The target was a GIY-YIG nuclease family protein from Bacteroidota.

Target sequence: MRRSCPNGIPSGKTVDCHRSGSSNFLLLPYYTYILKSLKDGGYYFGHTKNLDIRLKQHNAGKVRSTKSRIPFVVHYVEEFSSKTEAAKREYFFKQIDGYHFLKSSGII

Starting antibody Fv (heavy chain H:, light chain L:, each numbered sequentially): VH: EVQLVESGGGLVQPGKSLKLSCEASGFTFKYAPMHWVRQAPGRGLESVAYINGVTGYTKYADAVKGRFTVSRDNAKNLLFLQMNILKSEDTAMYYCARFTSDPSYWGQGTMVTVSS VL: DIQMTQSPSSLPASLGDRVTINCQASQDIGNTLNWYQQKPGKAPKLLIYYASNLQDGVPSRFSGSGSGRDSSFTISSLESEDIGSYYCQQRLKAPYTFGPGTKLEIK

The two are predicted to dock like this:
């Protein structure tokens, strides 16, 4: 286990570290998520590194694009090892092919 | 540290049922899509079942549809595979897996043997 | 389900050889393909994700390429610790199906 960020991140990898000794913080996945509005029944697509925090931000009214649609619940989640792949998946879900995938899979 | 530990394997007769469990730790289980993967002795890897963490949305390999059911208990960090109407071709090491993180995580497997 | 094939099924090779394993999907999967190494009696280990990204801690002699239906995995100079079985896996949609595997042996 490497110690440049604590315990479990090899050198040469850029990671977010803010305290020693927490390897779980260093290896958290990126999430592509779908929220469902309990107000309007519609969906919201995003990606984030911390889904709990992001959901709380939405439901606290701190996200301008979703403020009028709160409260939300997490409806669907996929995990990725990189931000780039999570962002690509969010983009896919927002395209017509992504919509068809979500419908035919029964996710929406 | 991420850990996945499978249990519940054993010797069972064709036509009978068996339920596998996987205990997860070291990550936010309720958000993680989870997988069952099997490997028959001397053979390759075969995806068996998928379950999303939040909606409970599931997918199954064609070979097990209608016979196997994946489920989870997010409060207890448990993943399950109910295997009904077992056949000799279901004989395999069964792995619990999480494919979305870097690195991907696999349990050590639990062996299921279906034999008369 | 997306069908995956691999070639060759068995690959005897000498130390220092360049080896290549091919994988084909039954439909366009873009770059949503992973490569795993499995040692006897062990769970599989991720080597390459999304066709060409080297997993951290994996030696640079391993590489992957490909898009669409066709992908390949290469070891530039075979070492004795590279013995094992290698599997491709599509990640476009669940169930995330695997190729049948390639058994790499030192001859």
């Amino acid at each position: 286990m490497r110690r440049s960020c604590p315990n479990g991140i090899p050198s040469g990898k850029t990671v977010d570290c803010h305290r020693s000794g927490s390897s779980n913080f260093l290896l958290l996945p990126y999430y592509t998520y779908i929220l469902k509005s309990l107000k309007d029944g519609g969906y919201y697509f995003g990606h984030t590194k911390n889904l709990d925090i992001r959901l709380k931000q939405h439901n606290a009214g701190k996200v301008r694009s979703t403020k009028s649609r709160i409260p939300f619940v997490v409806h669907y989640v996929e995990e990725f090892s990189s931000k780039t792949e999570a962002a690509k998946r969010e983009y896919f879900f927002k395209q017509i092919d992504g919509y068809h995938f979500l419908k035919s899979s029964g996710i929406i | 540290e991420v850990q996945l530990v499978e249990s519940g394997g054993g010797l069972v007769q064709p036509g009978k049922s068996l339920k596998l469990s996987c205990e997860a730790s070291g990550f936010t289980f309720k958000y993680a899509p989870m997988h069952w993967v099997r490997q028959a002795p001397g053979r390759g890897l075969e995806s068996v079942a998928y379950i999303n963490g939040v909606t409970g949305y599931t997918k199954y390999a064609d070979a097990v549809k209608g016979r196997f059911t994946v489920s989870r208990d997010n409060a207890k960090n448990l993943l399950f595979l109910q295997m009904n109407i077992l056949k000799s071709e279901d004989t395999a090491m069964y792995y619990c897996a999480r494919f979305t993180s870097d690195p991907s995580y696999w349990g050590q497997g639990t062996m299921v043997t279906v034999s008369s | 389900d997306i069908q995956m094939t691999q070639s060759p099924s068995s690959l005897p090779a000498s130390l220092g050889d360049r080896v290549t394993i091919n994988c084909q999907a039954s439909q366009d999967i873009g770059n949503t393909l992973n490569w795993y190494q499995q040692k006897p009696g062990k769970a599989p280990k991720l080597l390459i994700y999304y066709a060409s990204n080297l997993q951290d801690g994996v030696p640079s002699r391993f590489s992957g390429s490909g898009s669409g239906r066709d992908s390949s995995f290469t070891i530039s100079s075979l070492e004795s610790e590279d013995i094992g079985s290698y599997y491709c896996q599509q990640r476009l949609k669940a169930p995330y199906t695997f190729g049948p595997g390639t058994k790499l042996e030192i001859k």

All structures and binding effects described here were predicted by computation, and none was measured.

## Variant 1

H:T100S + H:S101R: predicted binding deteriorated sharply versus the starting design. In CDR-H3, H:Thr100 had packed against target Glu79, while H:Ser101 had grazed Ser81. The variant gave no reliable pose, so its contacts could not be read and neither replacement could be singled out.

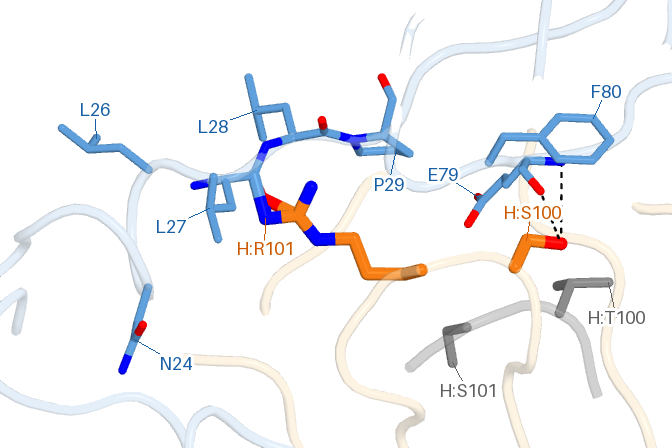
H:T100S + H:S101R near target Glu79 and Phe80, with old side chains gray, new ones orange and target residues blue. Dashes in these pictures mark polar contacts in a single prediction; some don't hold up in repeat predictions, and the text doesn't count them.

## Variant 2

It would seem that H:Y31S + H:R98L left predicted affinity lower than at the start. H:Tyr31 in CDR-H1 had rested against target Tyr31, Leu51, Asp52 and Val77, hydrogen-bonding to Asp52. The binder now sat differently, with the backbone of H:Ser31 bonded to target Arg89. In CDR-H3, uncharged H:Leu98 lost the arginine's salt bridge to target Glu79. Either loss could have mattered.

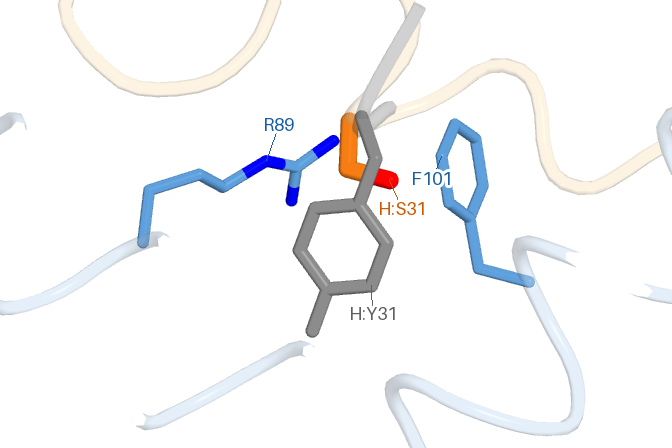
H:Y31S with target Arg89 and Phe101, the old binder overlaid on the new pose.

## Variant 3

For H:Y31W + H:T55R against the starting design, the computed result was better. H:Trp31 covered the same target residues as the tyrosine, though without the hydrogen bond to Asp52 in this model. In CDR-H2, H:Thr55 had touched target His75, whereas H:Arg55 found no stable partner. The larger ring plausibly suited this partly hydrophobic patch, but its effect was not isolated. Both replacements were carried forward.

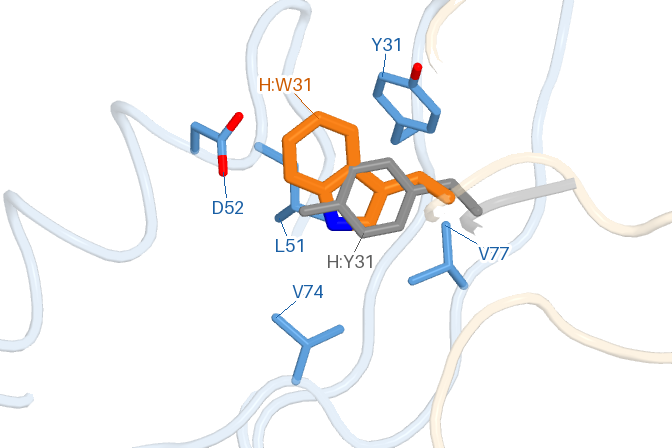
H:Y31W against target Tyr31, Leu51, Asp52, Val74 and Val77.

## Variant 4

H:F99H + L:K93L: modelled binding weakened versus the best design so far. Position H:99 in CDR-H3 only brushed target Glu79 with either ring, and L:93 in CDR-L3 lay against target Phe101 with either side chain. Packing was even gained elsewhere, at target Glu79, Phe80 and Ser81, so the contacts did not explain the decline.

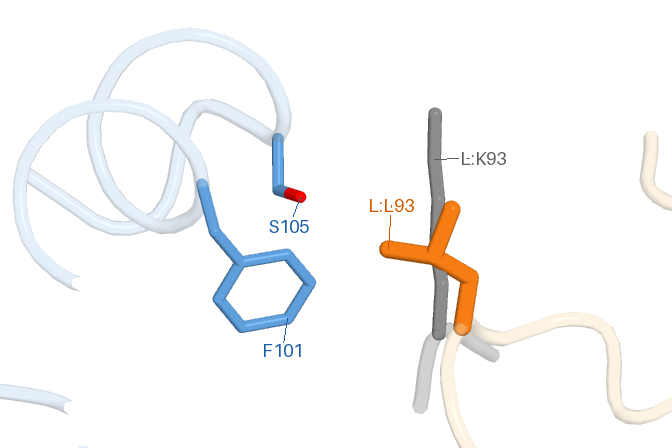
L:K93L beside target Phe101 and Ser105.

## Variant 5

H:Y57L appeared to lower predicted affinity relative to the best design so far. H:Tyr57 in CDR-H2 had packed against target Tyr76, Ser105 and Ile107 and hydrogen-bonded to the Ser105 backbone. Leucine kept Tyr76 and Ile107 but lost Ser105, suggesting that hydrophobic bulk did only part of the tyrosine's job. H:Val54 also left target His75, while H:Pro33 gained contact with Glu79.

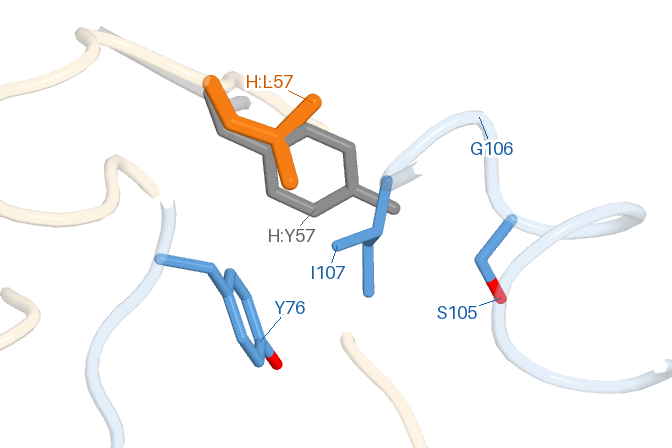
H:Y57L among target Tyr76, Ser105, Gly106 and Ile107.

## Variant 6

H:K59Y + L:Y50K, compared with the best design so far, was computed to be far worse. In CDR-H2, H:Tyr59 retained the lysine's hydrogen bond to the target Ser105 backbone and added packing there. In CDR-L2, L:Lys50 kept the tyrosine's contact with target Glu85 and added a salt bridge. These local gains did not account for the outcome, although the pose shifted and H:Val54 lost target His75.

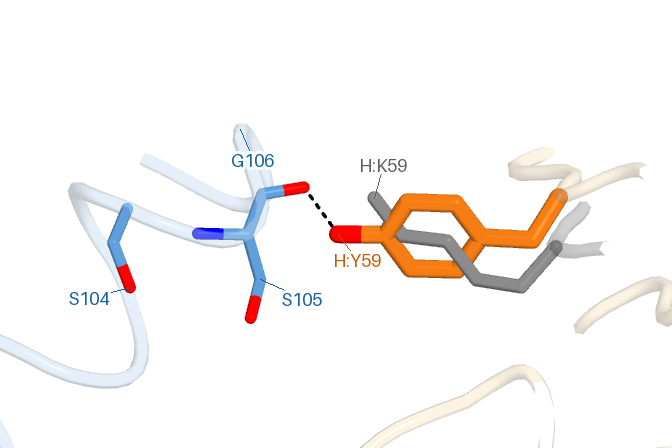
H:K59Y beside target Ser104, Ser105 and Gly106.

## Variant 7

H:Y57K: predicted binding fell steeply versus the best design so far. The tyrosine's contacts with target Tyr76, Ser105 and Ile107 vanished, and the lysine bonded to the Gly106 backbone in a different pose. A flexible, charged side chain was probably a poor substitute for a ring between hydrophobic neighbours.

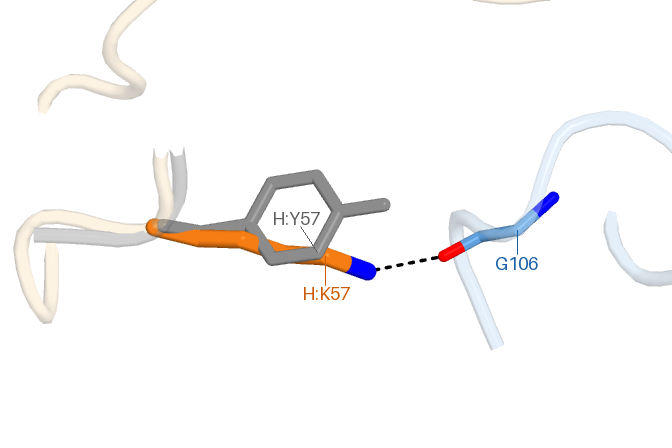
H:Y57K near target Gly106, the old binder overlaid on the new pose.

## Variant 8

It would seem that H:N52L + L:Y96F left modelled affinity far below that of the best design so far. H:Asn52 in CDR-H2 had packed on target Tyr76 and hydrogen-bonded to the strand backbone at Val77. Leucine touched Tyr76 and Ile107, but its side chain could not form that bond. Position L:96 in CDR-L3 remained marginal, grazing target Ser105 instead of Glu78.

As the pose shifted, H:Arg55 bonded to the backbone of target Gly106 and Ile107, but H:Tyr57 lost its Tyr76 packing and Ser105 bond, and H:Lys30 lost its salt bridge to Asp52. The asparagine may have helped hold the loop in register.

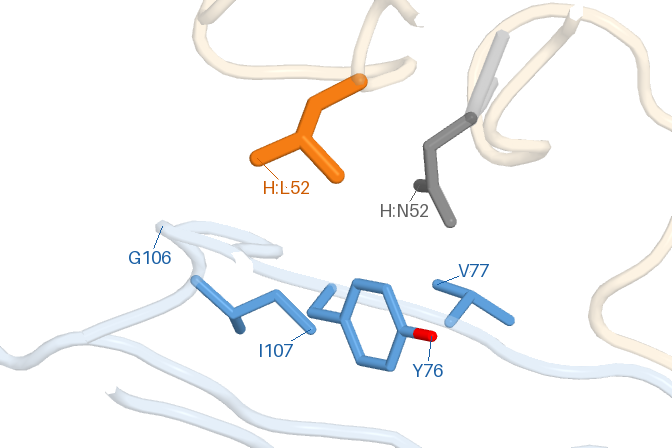
H:N52L with target Tyr76, Val77, Gly106 and Ile107.

## Variant 9

For H:A32K against the best design so far, the prediction was much worse. The CDR-H1 alanine had scarcely reached target Glu79. Lysine packed against target Pro29, Tyr31 and Glu79 and hydrogen-bonded to Tyr31, but the pose moved: L:Tyr50 left target Glu85 and L:Leu92 met Phe101. The long side chain may have fitted only by displacing the binder.

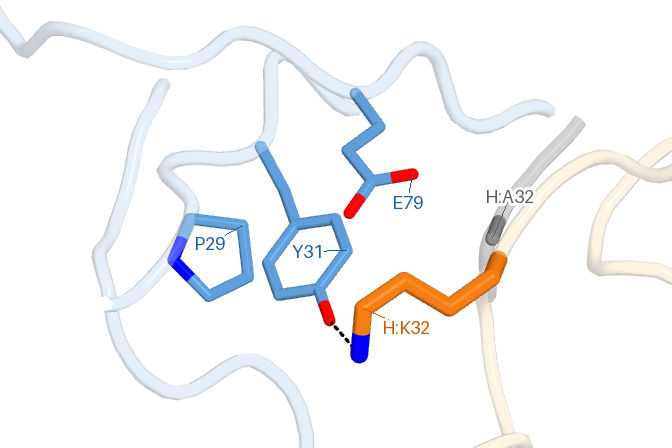
H:A32K against target Pro29, Tyr31 and Glu79.

## Variant 10

H:Y50E + H:R55E: computed binding deteriorated versus the best design so far. In CDR-H2, H:Tyr50 had lightly touched target Tyr76 and Val77, and glutamate made no lasting contact. H:Glu55 grazed target Val74, where arginine had lacked a partner. Such small changes explained little, though added negative charge may have been unwelcome near a strand bearing Glu78 and Glu79.

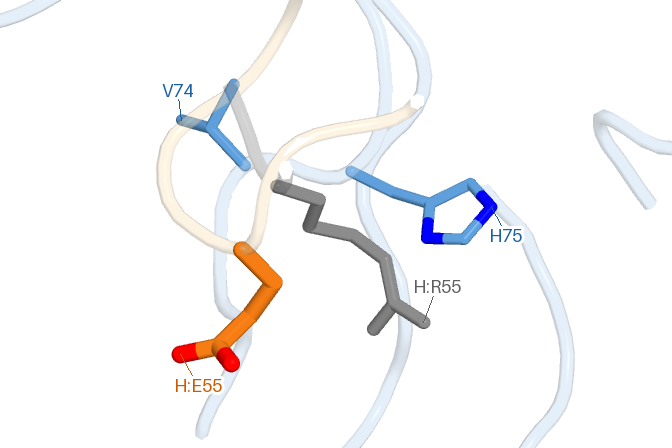
H:R55E near target Val74 and His75.

## Variant 11

H:N52R + H:Y57I appeared to leave predicted affinity much lower than in the best design so far. In a different pose, H:Arg52 still touched target Tyr76 but bonded to the backbone of His75 rather than Val77. H:Ile57 kept none of the tyrosine's contacts. Two CDR-H2 anchors had changed together, so their effects could not be separated.

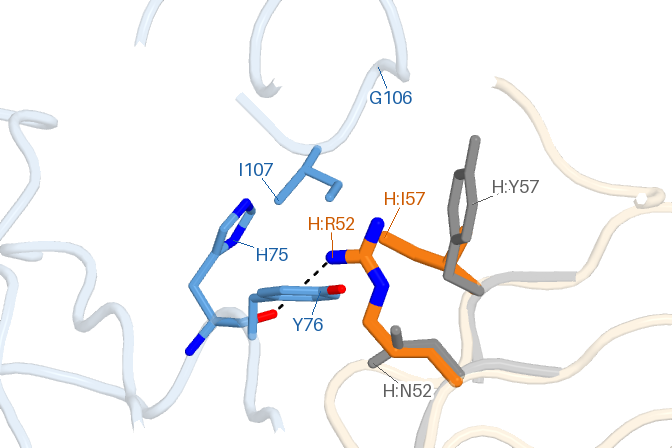
H:N52R + H:Y57I with target His75, Tyr76, Gly106 and Ile107, the old binder overlaid on the new pose.

## Variant 12

H:D102S, set against the best design so far, gave a better computed result. This CDR-H3 aspartate had formed a salt bridge with target Lys13 in the starting design, but by now only brushed Leu27. Serine just reached target Ser81, so direct contacts did not explain the gain. Removing a negative charge near target Glu79 and Glu85 may have helped the loop settle. The replacement was carried forward.

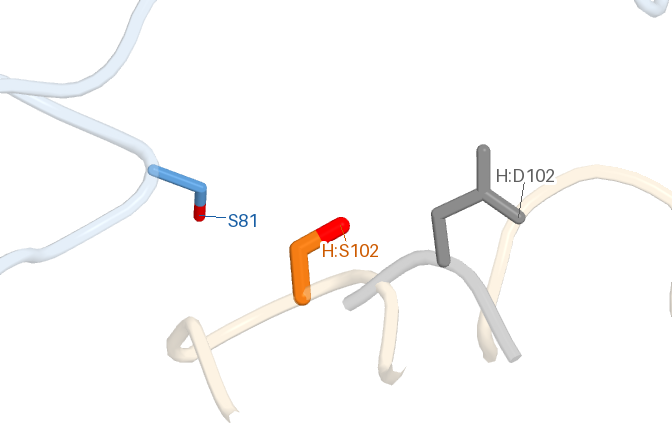
H:D102S near target Ser81, the old binder overlaid on the new pose.

## Variant 13

H:S101R: predicted binding declined versus the best design so far. In that design, H:Ser101 packed against target Phe80 and hydrogen-bonded to Glu85 and to both the backbone and side chain of Ser81. Arginine merely packed on Glu85, without a salt bridge, although L:Tyr50 gained a hydrogen bond to that residue. The site apparently suited a small hydroxyl better than a long cation.

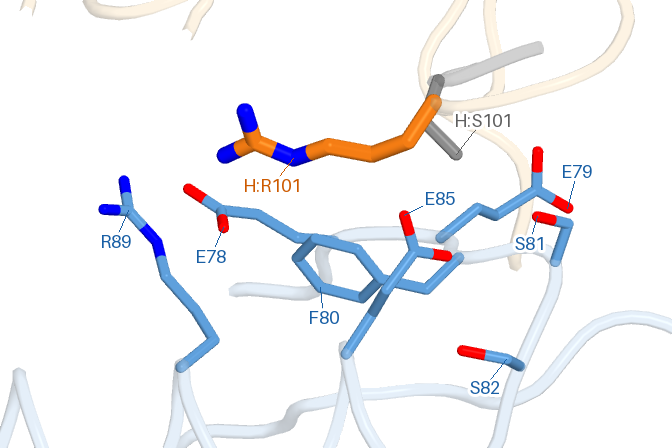
H:S101R beside target Phe80, Ser81, Glu85 and their neighbours.

## Variant 14

It would seem that H:F99E left predicted affinity far lower than in the best design so far. Only a glancing contact with target Glu79 was lost, too little to explain the drop. The phenylalanine may have supported the shape of CDR-H3, which would also fit the decline in the variant carrying histidine there. Glutamate might additionally have been repelled by Glu79.

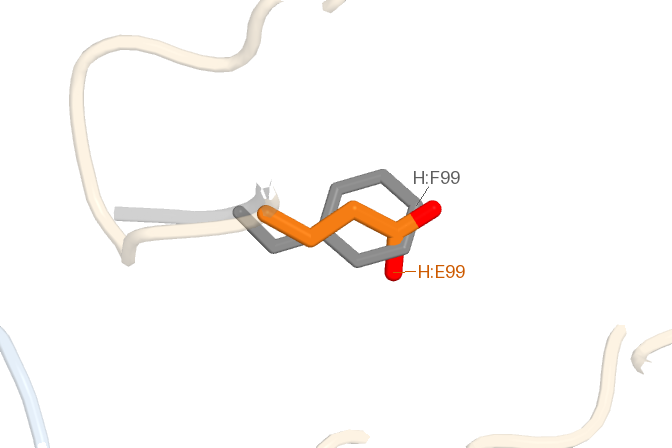
H:F99E, with no target residue close enough to be drawn.

## Variant 15

For H:W31T + H:S101R against the best design so far, the modelled outcome was far worse. No trustworthy pose emerged. In the parent design, H:Trp31 covered target Tyr31, Leu51, Asp52, Val74 and Val77 and hydrogen-bonded to Asp52, while H:Ser101 bonded to Ser81 and Glu85. H:S101R alone had cost less, suggesting that losing the large ring added to the damage.

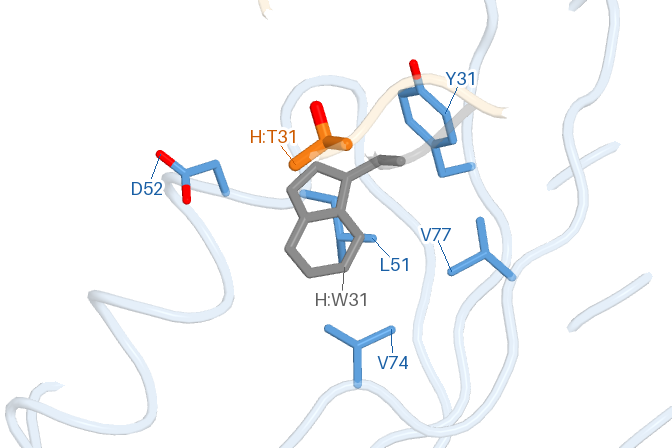
H:W31T with target Tyr31, Leu51, Asp52, Val74 and Val77.

## Variant 16

H:Y57Q: computed binding deteriorated greatly versus the best design so far. Glutamine held none of the tyrosine's contacts with target Tyr76, Ser105 and Ile107. The pose shifted, H:Asn52 and H:Lys59 lost their bonds to the target backbone, and the light chain picked up target Glu78, Arg89 and Phe101. Hydrogen-bonding capacity without the ring seemed insufficient.

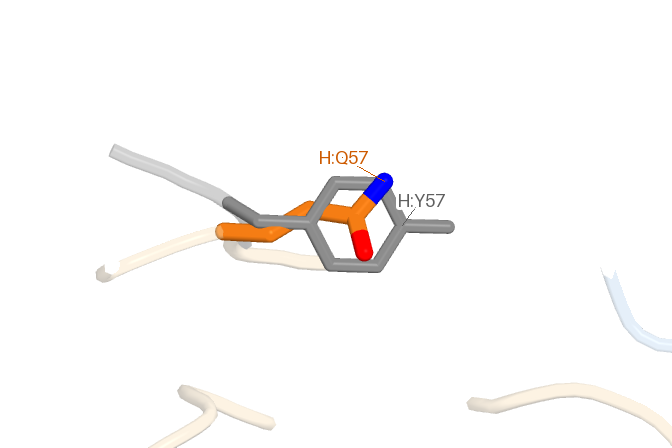
H:Y57Q, the old binder overlaid on the new pose, with no target residue close enough to be drawn.

## Variant 17

H:Y50P + H:V54I appeared to leave predicted affinity far below that of the best design so far. H:Tyr50 had skimmed target Tyr76, and H:Val54 had packed on Val74 and His75. The variant could not be placed with confidence. Proline may have distorted the strand leading into CDR-H2, but an effect of the larger isoleucine could not be excluded.

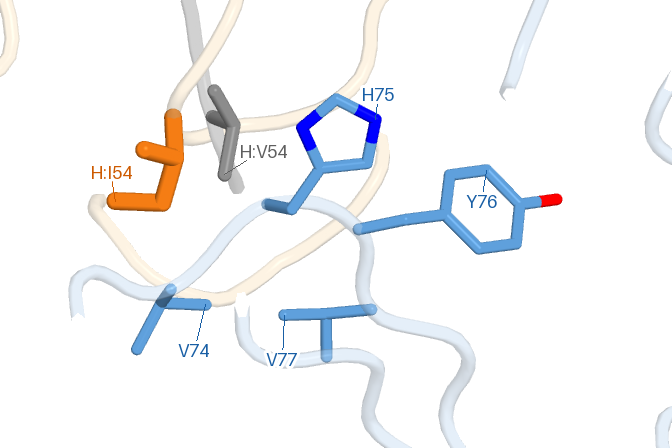
H:V54I near target Val74, His75, Tyr76 and Val77.

## What the predictions favored

The best design overall was variant 12, carrying H:Y31W + H:T55R + H:D102S. It was predicted to bind far better than the start, with a confidently modelled interface.

Final sequence: VH: EVQLVESGGGLVQPGKSLKLSCEASGFTFKWAPMHWVRQAPGRGLESVAYINGVRGYTKYADAVKGRFTVSRDNAKNLLFLQMNILKSEDTAMYYCARFTSSPSYWGQGTMVTVSS VL: DIQMTQSPSSLPASLGDRVTINCQASQDIGNTLNWYQQKPGKAPKLLIYYASNLQDGVPSRFSGSGSGRDSSFTISSLESEDIGSYYCQQRLKAPYTFGPGTKLEIK

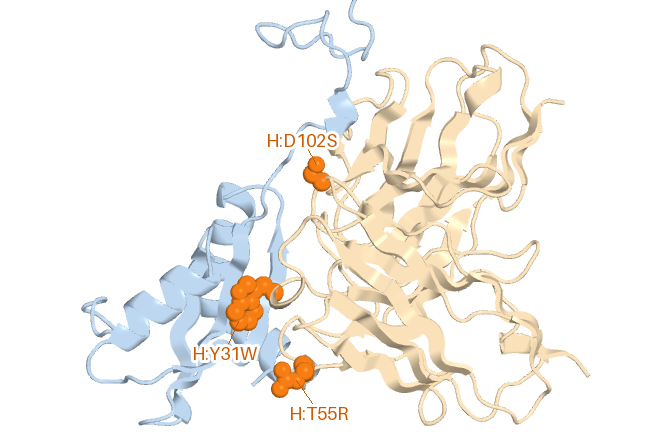
The whole final complex, with the target pale blue, the binder pale orange and side chains differing from the start as orange spheres.

The predictions favored a binder that followed the target strand from Val74 to Phe80 and gripped the neighbouring helices. They favored a large aromatic at H:31 over target Tyr31, Leu51, Val74 and Val77, and tyrosine at H:57, packing on Tyr76 and Ile107 while bonding to the Ser105 backbone. Small polar residues suited close hydrogen bonding: H:Asn52 to the Val77 backbone, and H:Ser101 to Ser81 and Glu85. Neutral serine was preferred to aspartate at H:102.

The best model also paired H:Lys30 with target Asp52 and H:Arg98 with Glu79, and bonded H:Lys59 to Ser105. Further packing came from H:Pro33 and H:Thr100 on Glu79, H:Val54 on Val74 and His75, L:Tyr50 on Glu85 and L:Lys93 on Phe101, though none of these was tested alone.

The predictions disfavored leucine, lysine or glutamine at H:57, long cationic side chains at H:32 and H:101, and glutamate in place of H:Phe99. Every variant that moved the pose fared worse, even when it gained contacts, so the changes to avoid were above all those that disturbed the existing anchors.